Fitting a nanobody to a helix on a bacterial aldolase

The surface this nanobody covered was one face of a long helix, together with the nearby start of the target's chain. It had a hydrophobic middle, with acidic and basic side chains around the rim. The target was a putative bacterial 4-hydroxy-4-methyl-2-oxoglutarate aldolase.

Target sequence: MYKELSKFSAATICEALGNKGYLPSGIKPIAKDMKVCGPAYTVQTMPRDNVLLHRAYAYAQAGDVLIVNTSGFYEAGYWGDLMSLGAKTKGINGLVIDACVRDADDIEAMGFPVFSRGLCIRGTSNHGDGTLNEPIIIGDVLINPGDIVVGDRDGVVIVPQNKIEETIEKAMAREAKEERTRAELRKGRVSIDIYGWREKFGW

Starting nanobody: EVQLVESGGGLVQTGGSLRLSCTASGSDVFAYFGGWYRQVPGTQYELVAGIIDSGRTFYEDSVKGRFTISRDNAKNTLYLQMNSLKPEDTGMYYCAGFEDDSLNKSWGQGTQVTVSS

Predicted structure:
Amino acid sequence: MYKELSKFSAATICEALGNKGYLPSGIKPIAKDMKVCGPAYTVQTMPRDNVLLHRAYAYAQAGDVLIVNTSGFYEAGYWGDLMSLGAKTKGINGLVIDACVRDADDIEAMGFPVFSRGLCIRGTSNHGDGTLNEPIIIGDVLINPGDIVVGDRDGVVIVPQNKIEETIEKAMAREAKEERTRAELRKGRVSIDIYGWREKFGW
Amino acid sequence: EVQLVESGGGLVQTGGSLRLSCTASGSDVFAYFGGWYRQVPGTQYELVAGIIDSGRTFYEDSVKGRFTISRDNAKNTLYLQMNSLKPEDTGMYYCAGFEDDSLNKSWGQGTQVTVSS
């Protein structure tokens, strides 16, 4: 059922959730065509420490999306091309990290989806503290293990497991409404008329 | 006022087929979304199949390949073709659609589907 969410843009899913579940705007795909959709395997790392990411891709299930909070330390390359190769070989669907990564050209060429705050060449430490597959927070969004991570060029949205069906319904309904609006726009009508805003606001 | 009327339910043996129909009157209730839902006794309603104007469809995993949703805009009617029916498909079937931007569903009265072994 959750795979049906990949039929919709992250923006449409966010609207279907009532404009909730979106991650901070700084988290973007490192290449424009990268997309993810899958169950969250959550990771909380210590600042500037990536050992739990090495453990995460070893333990996560095929189809999972790794989703990572770095305790506010954004400016290091927590993830690179070798980790991407390892994760891809294990069937991991991608990475979403609230920090930076490196090796962007090799990762893009490999076709492993990565969403990050940017690129940073600074290395990390390997002390190993943190949590795996426990609830995490990124921005204002609580992310439980197994919640659905959906990402595209515009950003990342988290769909709670208990809202998957409702979100699909509302996403389909929203898409139908938007197609009707597109038809009116193509006829030369403008949105303030289509939405009735001239009358609503007294223009 | 919106009215949705389901028909086509009944008793059928395992492996059989039924075709459900839902005709709307009073408004364009399927303008945003038309769906078939079922309630197995003691459970919540679940979305079985959905369709929008573009023809894009959704099917719950247990019915994929066996059920086909369709619509006839001229008749304002939503259909569910149910093939290869199984006892676990037994339940009350409802049609629903979104009437407006609030995304609140309008519901029909339901039609019983019973699949015997």
């Amino acid at each position: 059922m959750y795979k049906e969410l990949s039929k919709f843009s992250a923006a449409t899913i966010c609207e279907a959730l009532g404009n909730k579940g979106y991650l901070p705007s700084g988290i973007k795909p490192i290449a424009k065509d990268m997309k993810v959709c899958g169950p969250a395997y959550t990771v909380q790392t210590m600042p500037r420490d990536n050992v739990l990411l090495h453990r995460a891709y070893a333990y996560a299930q095929a189809g999972d999306v790794l989703i990572v909070n770095t305790s506010g330390f954004y400016e290091a390359g927590y993830w690179g091309d070798l980790m991407s190769l390892g994760a891809k070989t294990k069937g991991i669907n991608g990475l979403v990290i609230d920090a930076c990564v490196r090796d962007a050209d090799d990762i893009e060429a490999m076709g492993f989806p990565v969403f990050s705050r940017g690129l940073c060449i600074r290395g990390t430490s390997n002390h190993g503290d943190g949590t795996l597959n426990e609830p995490i927070i990124i921005g204002d969004v609580l992310i439980n293990p197994g919640d659905i991570v959906v990402g595209d060029r515009d950003g990342v949205v988290i769909v709670p497991q208990n809202k998957i069906e409702e979100t699909i319904e509302k996403a389909m309904a929203r898409e139908a409404k938007e197609e009707r609006t597109r038809a009116e726009l193509r006829k030369g009508r403008v949105s303030i008329d289509i939405y009735g805003w001239r009358e609503k606001f007294g223009w | 006022e919106v009215q949705l009327v389901e028909s086509g339910g009944g008793l059928v043996q395992t492996g059989g087929s039924l075709r459900l129909s839902c005709t709307a009157s009073g408004s364009d209730v399927f303008a945003y979304f038309g769906g078939w839902y079922r309630q197995v006794p003691g459970t919540q309603y679940e979305l079985v199949a959905g369709i929008i104007d573009s023809g894009r469809t959704f099917y719950e995993d247990s019915v994929k390949g066996r059920f086909t949703i369709s619509r006839d805009n001229a008749k304002n009617t939503l259909y569910l073709q149910m093939n290869s029916l199984k006892p676990e498909d037994t339940g009350m079937y409802y049609c629903a659609g979104f009437e407006d931007d609030s995304l609140n569903k309008s519901w029909g009265q339901g039609t019983q589907v019973t699949v015997s072994s």

All structures here were computed, and every verdict on binding came from a predicted score for the interface, with nothing measured. Residues are numbered sequentially along each chain, without an antibody numbering scheme.

At the start, the binder's F33, I52 and F58 gathered around the target's M172. Further out, its D53, R56 and D101 formed salt bridges with the target's R180, E175 and K177, respectively. Each variant was made from the best design so far, called the template, and compared with it.

The first variant combined A31M in CDR1 with I51L and I52K in CDR2, and was expected to reduce affinity. The binder's A31 had made a backbone hydrogen bond to the target's R180, I51 had grazed M172, and I52 had rested on M172, E175 and A176. The variant could not be placed reliably. Putting a charge on that largely nonpolar patch was a plausible cause, though the edits were not separated.

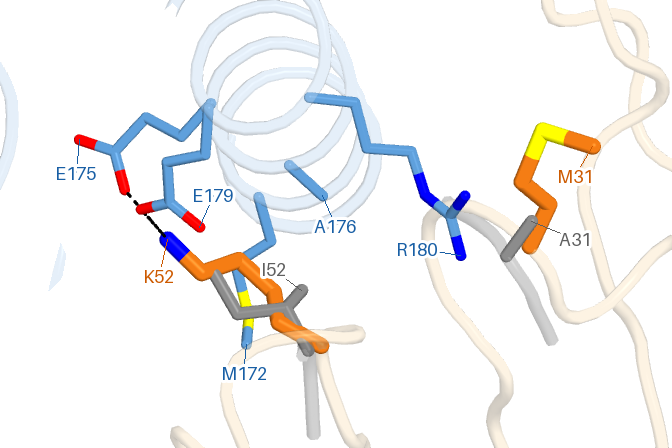
I52K and A31M near the target's M172, E175, A176 and R180, with old side chains in gray, new ones in orange and target residues in blue. Dashes in these pictures mark polar contacts in a single prediction; a bond that most other predictions lack is treated as absent in the text.

D101N, in CDR3, was predicted to diminish binding sharply. The aspartate had lain against the target's K177 and formed a salt bridge with it, whereas the variant had no trustworthy pose. Asparagine is nearly the same shape but neutral, which suggested that the charge mattered.

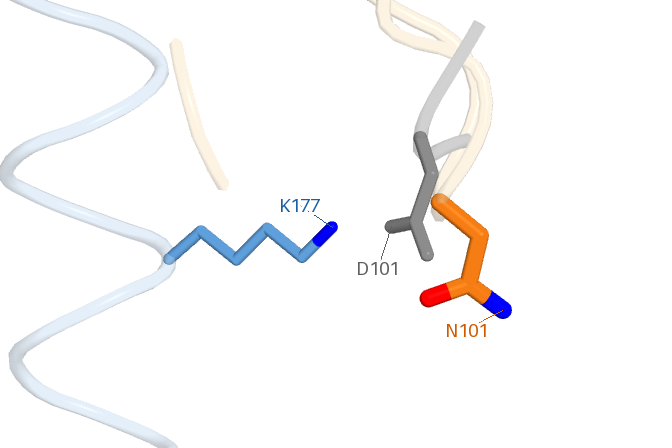
D101N beside the target's K177.

With F58T in CDR2 and F98R and D101E in CDR3, the modelled interaction got much weaker. The binder's F58 had covered the target's M1, E4, I168 and M172, and F98 had leaned on E169 and A173. Glutamate kept the charge at 101, but both rings gave way to polar side chains. With the pose uncertain, no single edit could be blamed.

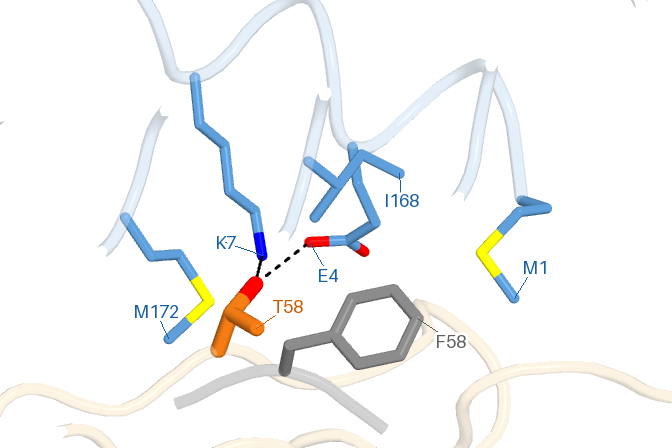
F58T among the target's M1, E4, I168 and M172.

F33R, in CDR1, was expected to make a far weaker binder. The phenylalanine had sat on the target's M172 and A173, and no convincing arrangement emerged with arginine. Neither target side chain can pair with a charge, so arginine probably paid the cost of shedding water for little return.

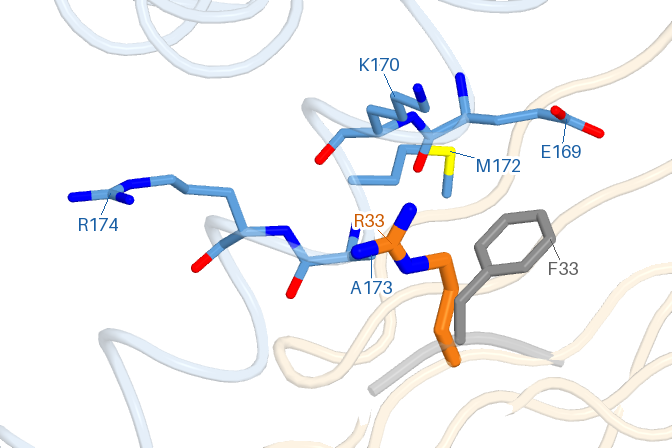
F33R near the target's M172 and A173, with the variant laid onto the template's pose.

The I52R variant was far inferior by the score. Isoleucine's contacts with the target's M172, E175 and A176 gave way to an unresolved pose. Although E175 might seem an inviting partner for arginine, this spot appeared to suit a compact hydrophobic residue, in keeping with the earlier lysine variant.

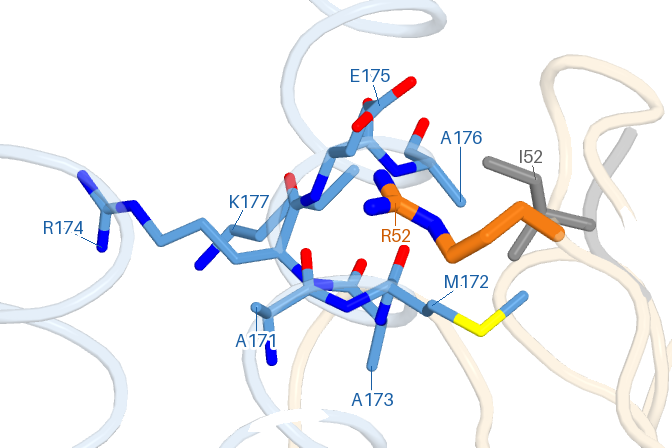
I52R near the target's M172, E175 and A176, with the variant laid onto the template's pose.

D28N in CDR1, together with F58G and F98L, was predicted to reduce affinity greatly, and the model could not settle on a complex. The binder's D28 had only brushed the target's R180, and leucine kept position 98 hydrophobic. Glycine, however, left no side chain to cover I168 and M172, making it a likely suspect.

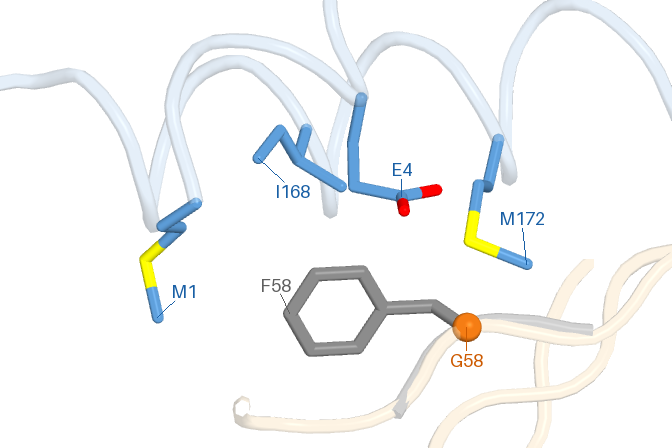
F58G by the target's M1, E4, I168 and M172, with the variant laid onto the template's pose.

Next came I52F, D53I and R56W, all in CDR2, and the modelled interaction weakened greatly. The binder's R56 had bridged to the target's E175, touched K7 and F8, and hydrogen-bonded to the K7 backbone. The edits removed the charges facing E175 and R180 while adding two bulky rings. Crowding or lost charge pairing could explain the lack of a dependable pose.

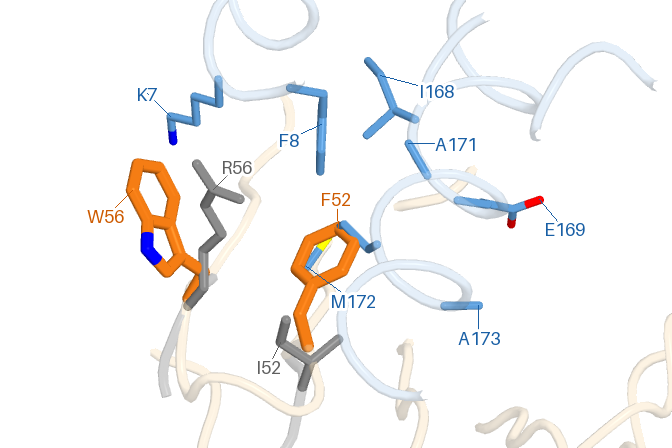
R56W and I52F near the target's K7, F8 and M172, with the variant laid onto the template's pose.

D101G was expected to lower affinity steeply, and its position on the target was uncertain. Glycine could offer the target's K177 neither a charge nor a side chain to lie against. Two different neutral replacements now pointed to the importance of that salt bridge.

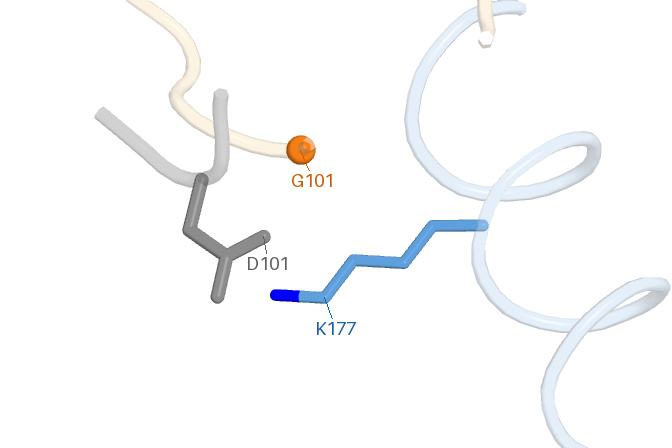
D101G beside the target's K177.

A variant with D28G, A31F and the CDR2 edit S54Y was predicted to be a much weaker binder. The binder's D28 and A31 had been near the target's R180, while S54 had no lasting contact. Two new rings may have crowded the rim, or glycine may have loosened CDR1, but there was no reliable structure to decide between them.

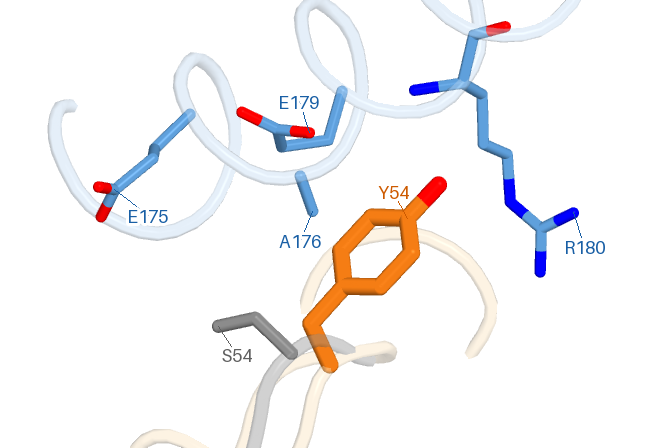
S54Y near the target's E175, A176, E179 and R180.

D53E with F58Y was predicted to boost binding, and this variant became the template. The longer acid at 53 kept the salt bridge to the target's R180. Tyrosine still covered E4, I168 and M172, but no longer M1. Elsewhere, the binder's A31 and R56 lost hydrogen bonds to the target, and Y37 stopped packing against E169. Both edits conserved the local chemistry, but the contacts did not explain the gain.

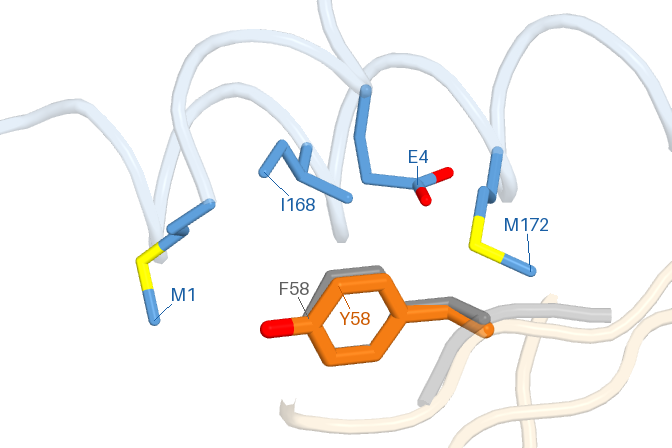
F58Y among the target's M1, E4, I168 and M172.

Y58V, along with S102D and N104D in CDR3, was expected to enhance affinity, and all three were carried forward. Valine kept the contacts with the target's E4, I168 and M172 and added F8, so a ring was not required here. The binder's A31 and Y37 recovered their lost contacts and R56 reached M172, while F33 left A173. Positions 102 and 104 made no steady contact before or after. A snugger fit by valine was plausible, although the added charges may also have contributed.

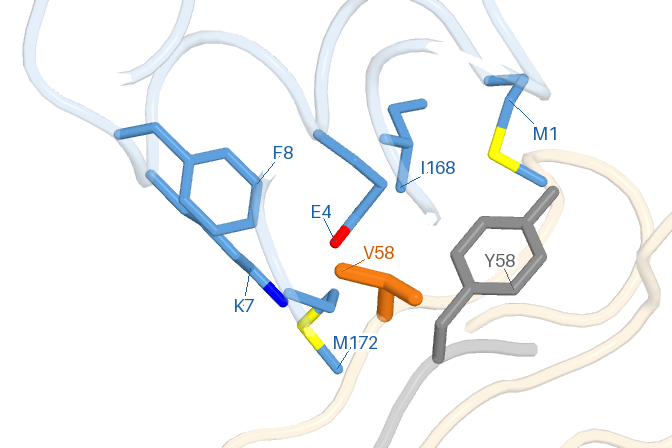
Y58V among the target's E4, F8, I168 and M172.

The variant carrying T57N in CDR2 and F98L and L103S in CDR3 was superior by the score and took over as the template. Position 57 kept a backbone hydrogen bond to the target's K7. L98 only skimmed A173, where phenylalanine had rested on both E169 and A173, and S103 gave up leucine's contacts with E166 and K170. The binder's A31 lost its bond to R180 and Y32 left A173, but D101 gained packing against K177. Perhaps smaller side chains let CDR3 settle around that charge pair.

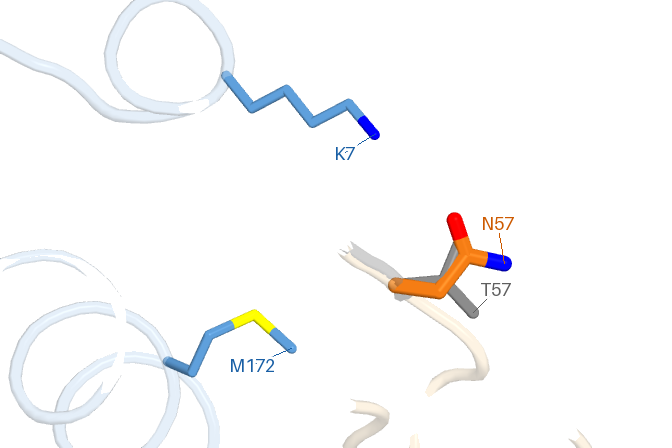
T57N near the target's K7 and M172.

I52W with R56D was predicted to diminish binding severely and gave no credible pose. Tryptophan was much larger than the isoleucine that had fitted against the target's M172 and A176. Aspartate at 56 put a negative charge where arginine had paired with E175. Either crowding or repulsion could have been responsible.

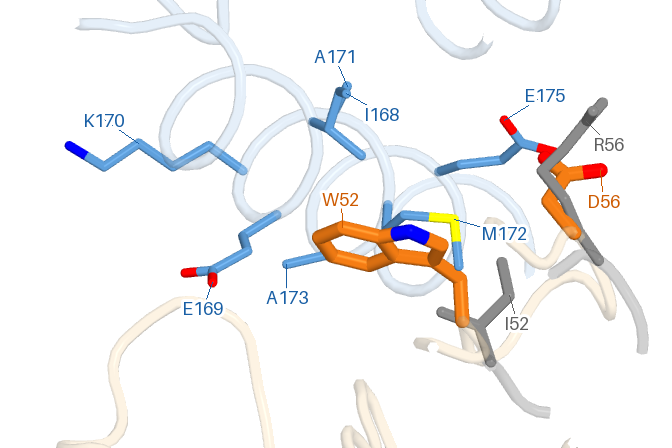
I52W and R56D near the target's M172 and E175, with the variant laid onto the template's pose.

With V58M alone, the modelled interaction got weaker. Methionine still touched the target's E4, I168 and M172 but traded F8 for M1. The binder's Y32 regained A173, yet L47 lost M1, R56 lost M172, and N57 lost its hydrogen bond to K7. The long, flexible chain seemed to seat CDR2 less well than valine did.

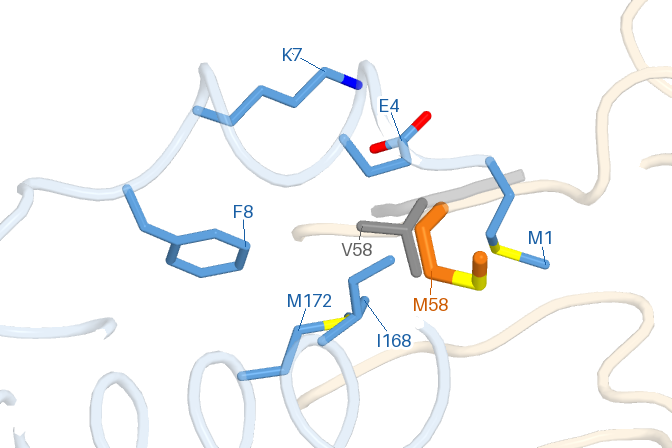
V58M among the target's M1, E4, F8, I168 and M172.

R56I was expected to give a stronger binder and was adopted into the template. Arginine's salt bridge to the target's E175, its hydrogen bond to the K7 backbone and its contact with F8 all disappeared. Isoleucine simply lay against M172 and E175, and the binder's Y32 regained A173. Exposed salt bridges compete with water, so compact hydrophobic cover beside M172 may have been worth more than this one.

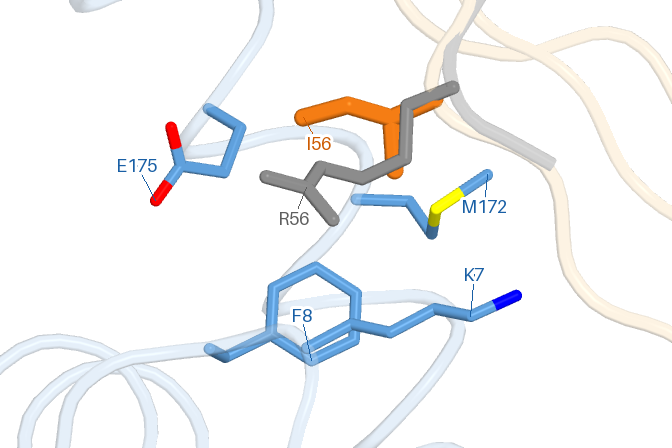
R56I near the target's K7, F8, M172 and E175.

The reversion N57T left predicted affinity about the same, so the template kept asparagine. Both residues bonded to the target's K7 through their own backbone, which probably explained the indifference. It also hinted that the earlier gain involving T57N owed more to the accompanying CDR3 edits.

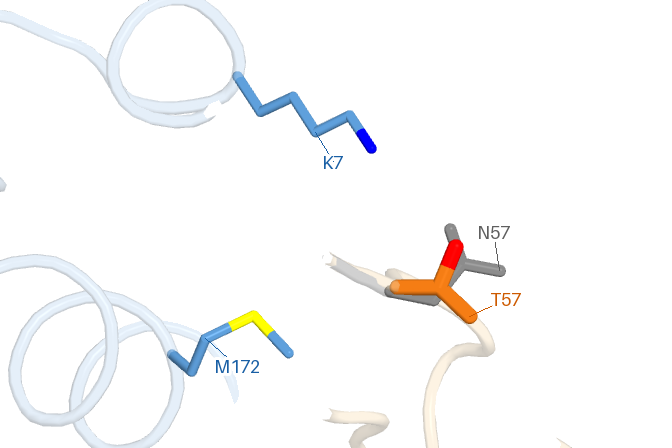
N57T near the target's K7 and M172.

A31E, Y32W and F33Y together made a variant far inferior by the score. The binder's E31 gained packing and a salt bridge with the target's R180, W32 kept K177 but lost A173, and Y33 stayed on M172. A larger ring at 32 or a hydroxyl near the hydrophobic middle may have been costly, though the contacts hardly accounted for so large a drop. A new salt bridge was no guarantee of improvement.

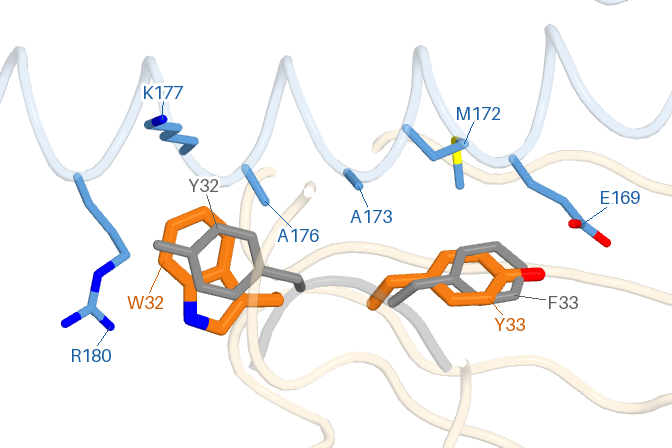
Y32W and F33Y near the target's M172, A173, K177 and R180.

I51P, S54T and V58D were predicted to reduce affinity heavily, leaving the pose in doubt. Aspartate brought a charge to valine's place among the target's F8, I168 and M172, close to the acidic E4. The binder's I51 and S54 had made little or no contact, but proline could have distorted the strand leading into CDR2.

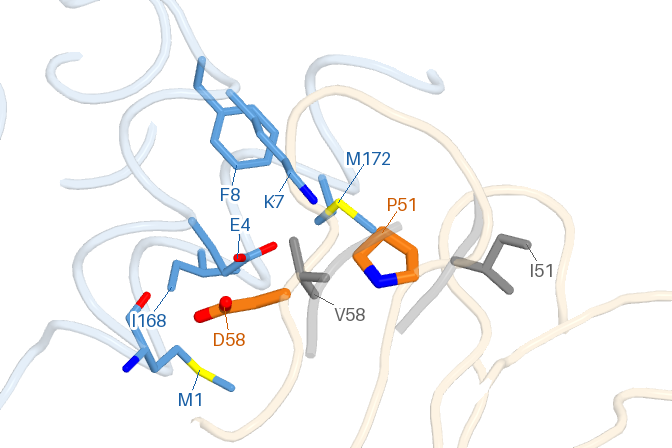
V58D and I51P near the target's E4, F8, I168 and M172, with the variant laid onto the template's pose.

The best design overall was the template that emerged from R56I. It differed from the start by D53E, R56I, T57N, F58V, F98L, S102D, L103S and N104D, had a confidently modelled interface, and was expected to be a far stronger binder.

Final nanobody: EVQLVESGGGLVQTGGSLRLSCTASGSDVFAYFGGWYRQVPGTQYELVAGIIESGINVYEDSVKGRFTISRDNAKNTLYLQMNSLKPEDTGMYYCAGLEDDDSDKSWGQGTQVTVSS

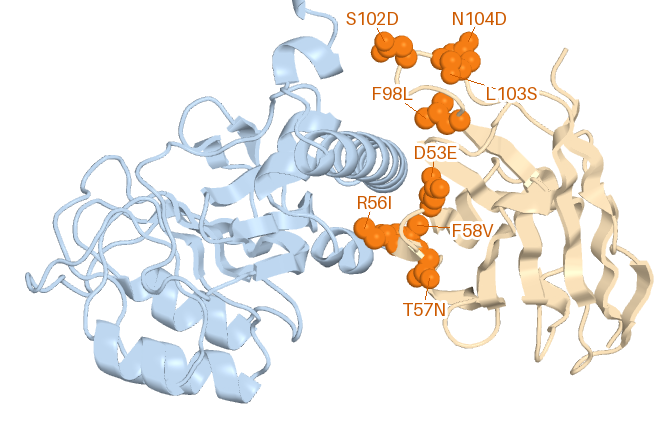
The whole final complex, with the target in pale blue, the binder in pale orange and side chains that differ from the start as orange spheres.

Above all, the predictions favored hydrophobic cover around the target's M172, supplied by the binder's F33, I52, I56 and V58, with V58 also reaching F8 and I168. At the rim they favored acids facing the target's basic residues: D101 against K177, the best-supported charge pair, and E53 against R180. Y32 lay on A173 and K177, while position 57 accepted either threonine or asparagine. The binder's Y37 and K105 on E169, L47 on M1 and E165, D61 on M1 and K64 on E4 completed the main contacts, but were never varied.

The predictions argued against arginine at 33 or 52, a neutral residue at 101, and methionine in place of valine at 58. Less certainly, because these edits came in groups, they disfavored large rings at 52 or 56, an acid at 56, bigger residues at 31 to 33, and glycine, threonine or aspartate at 58. The preferred binder met the target's hydrophobic middle with well-fitted nonpolar side chains and kept its charges at the edges.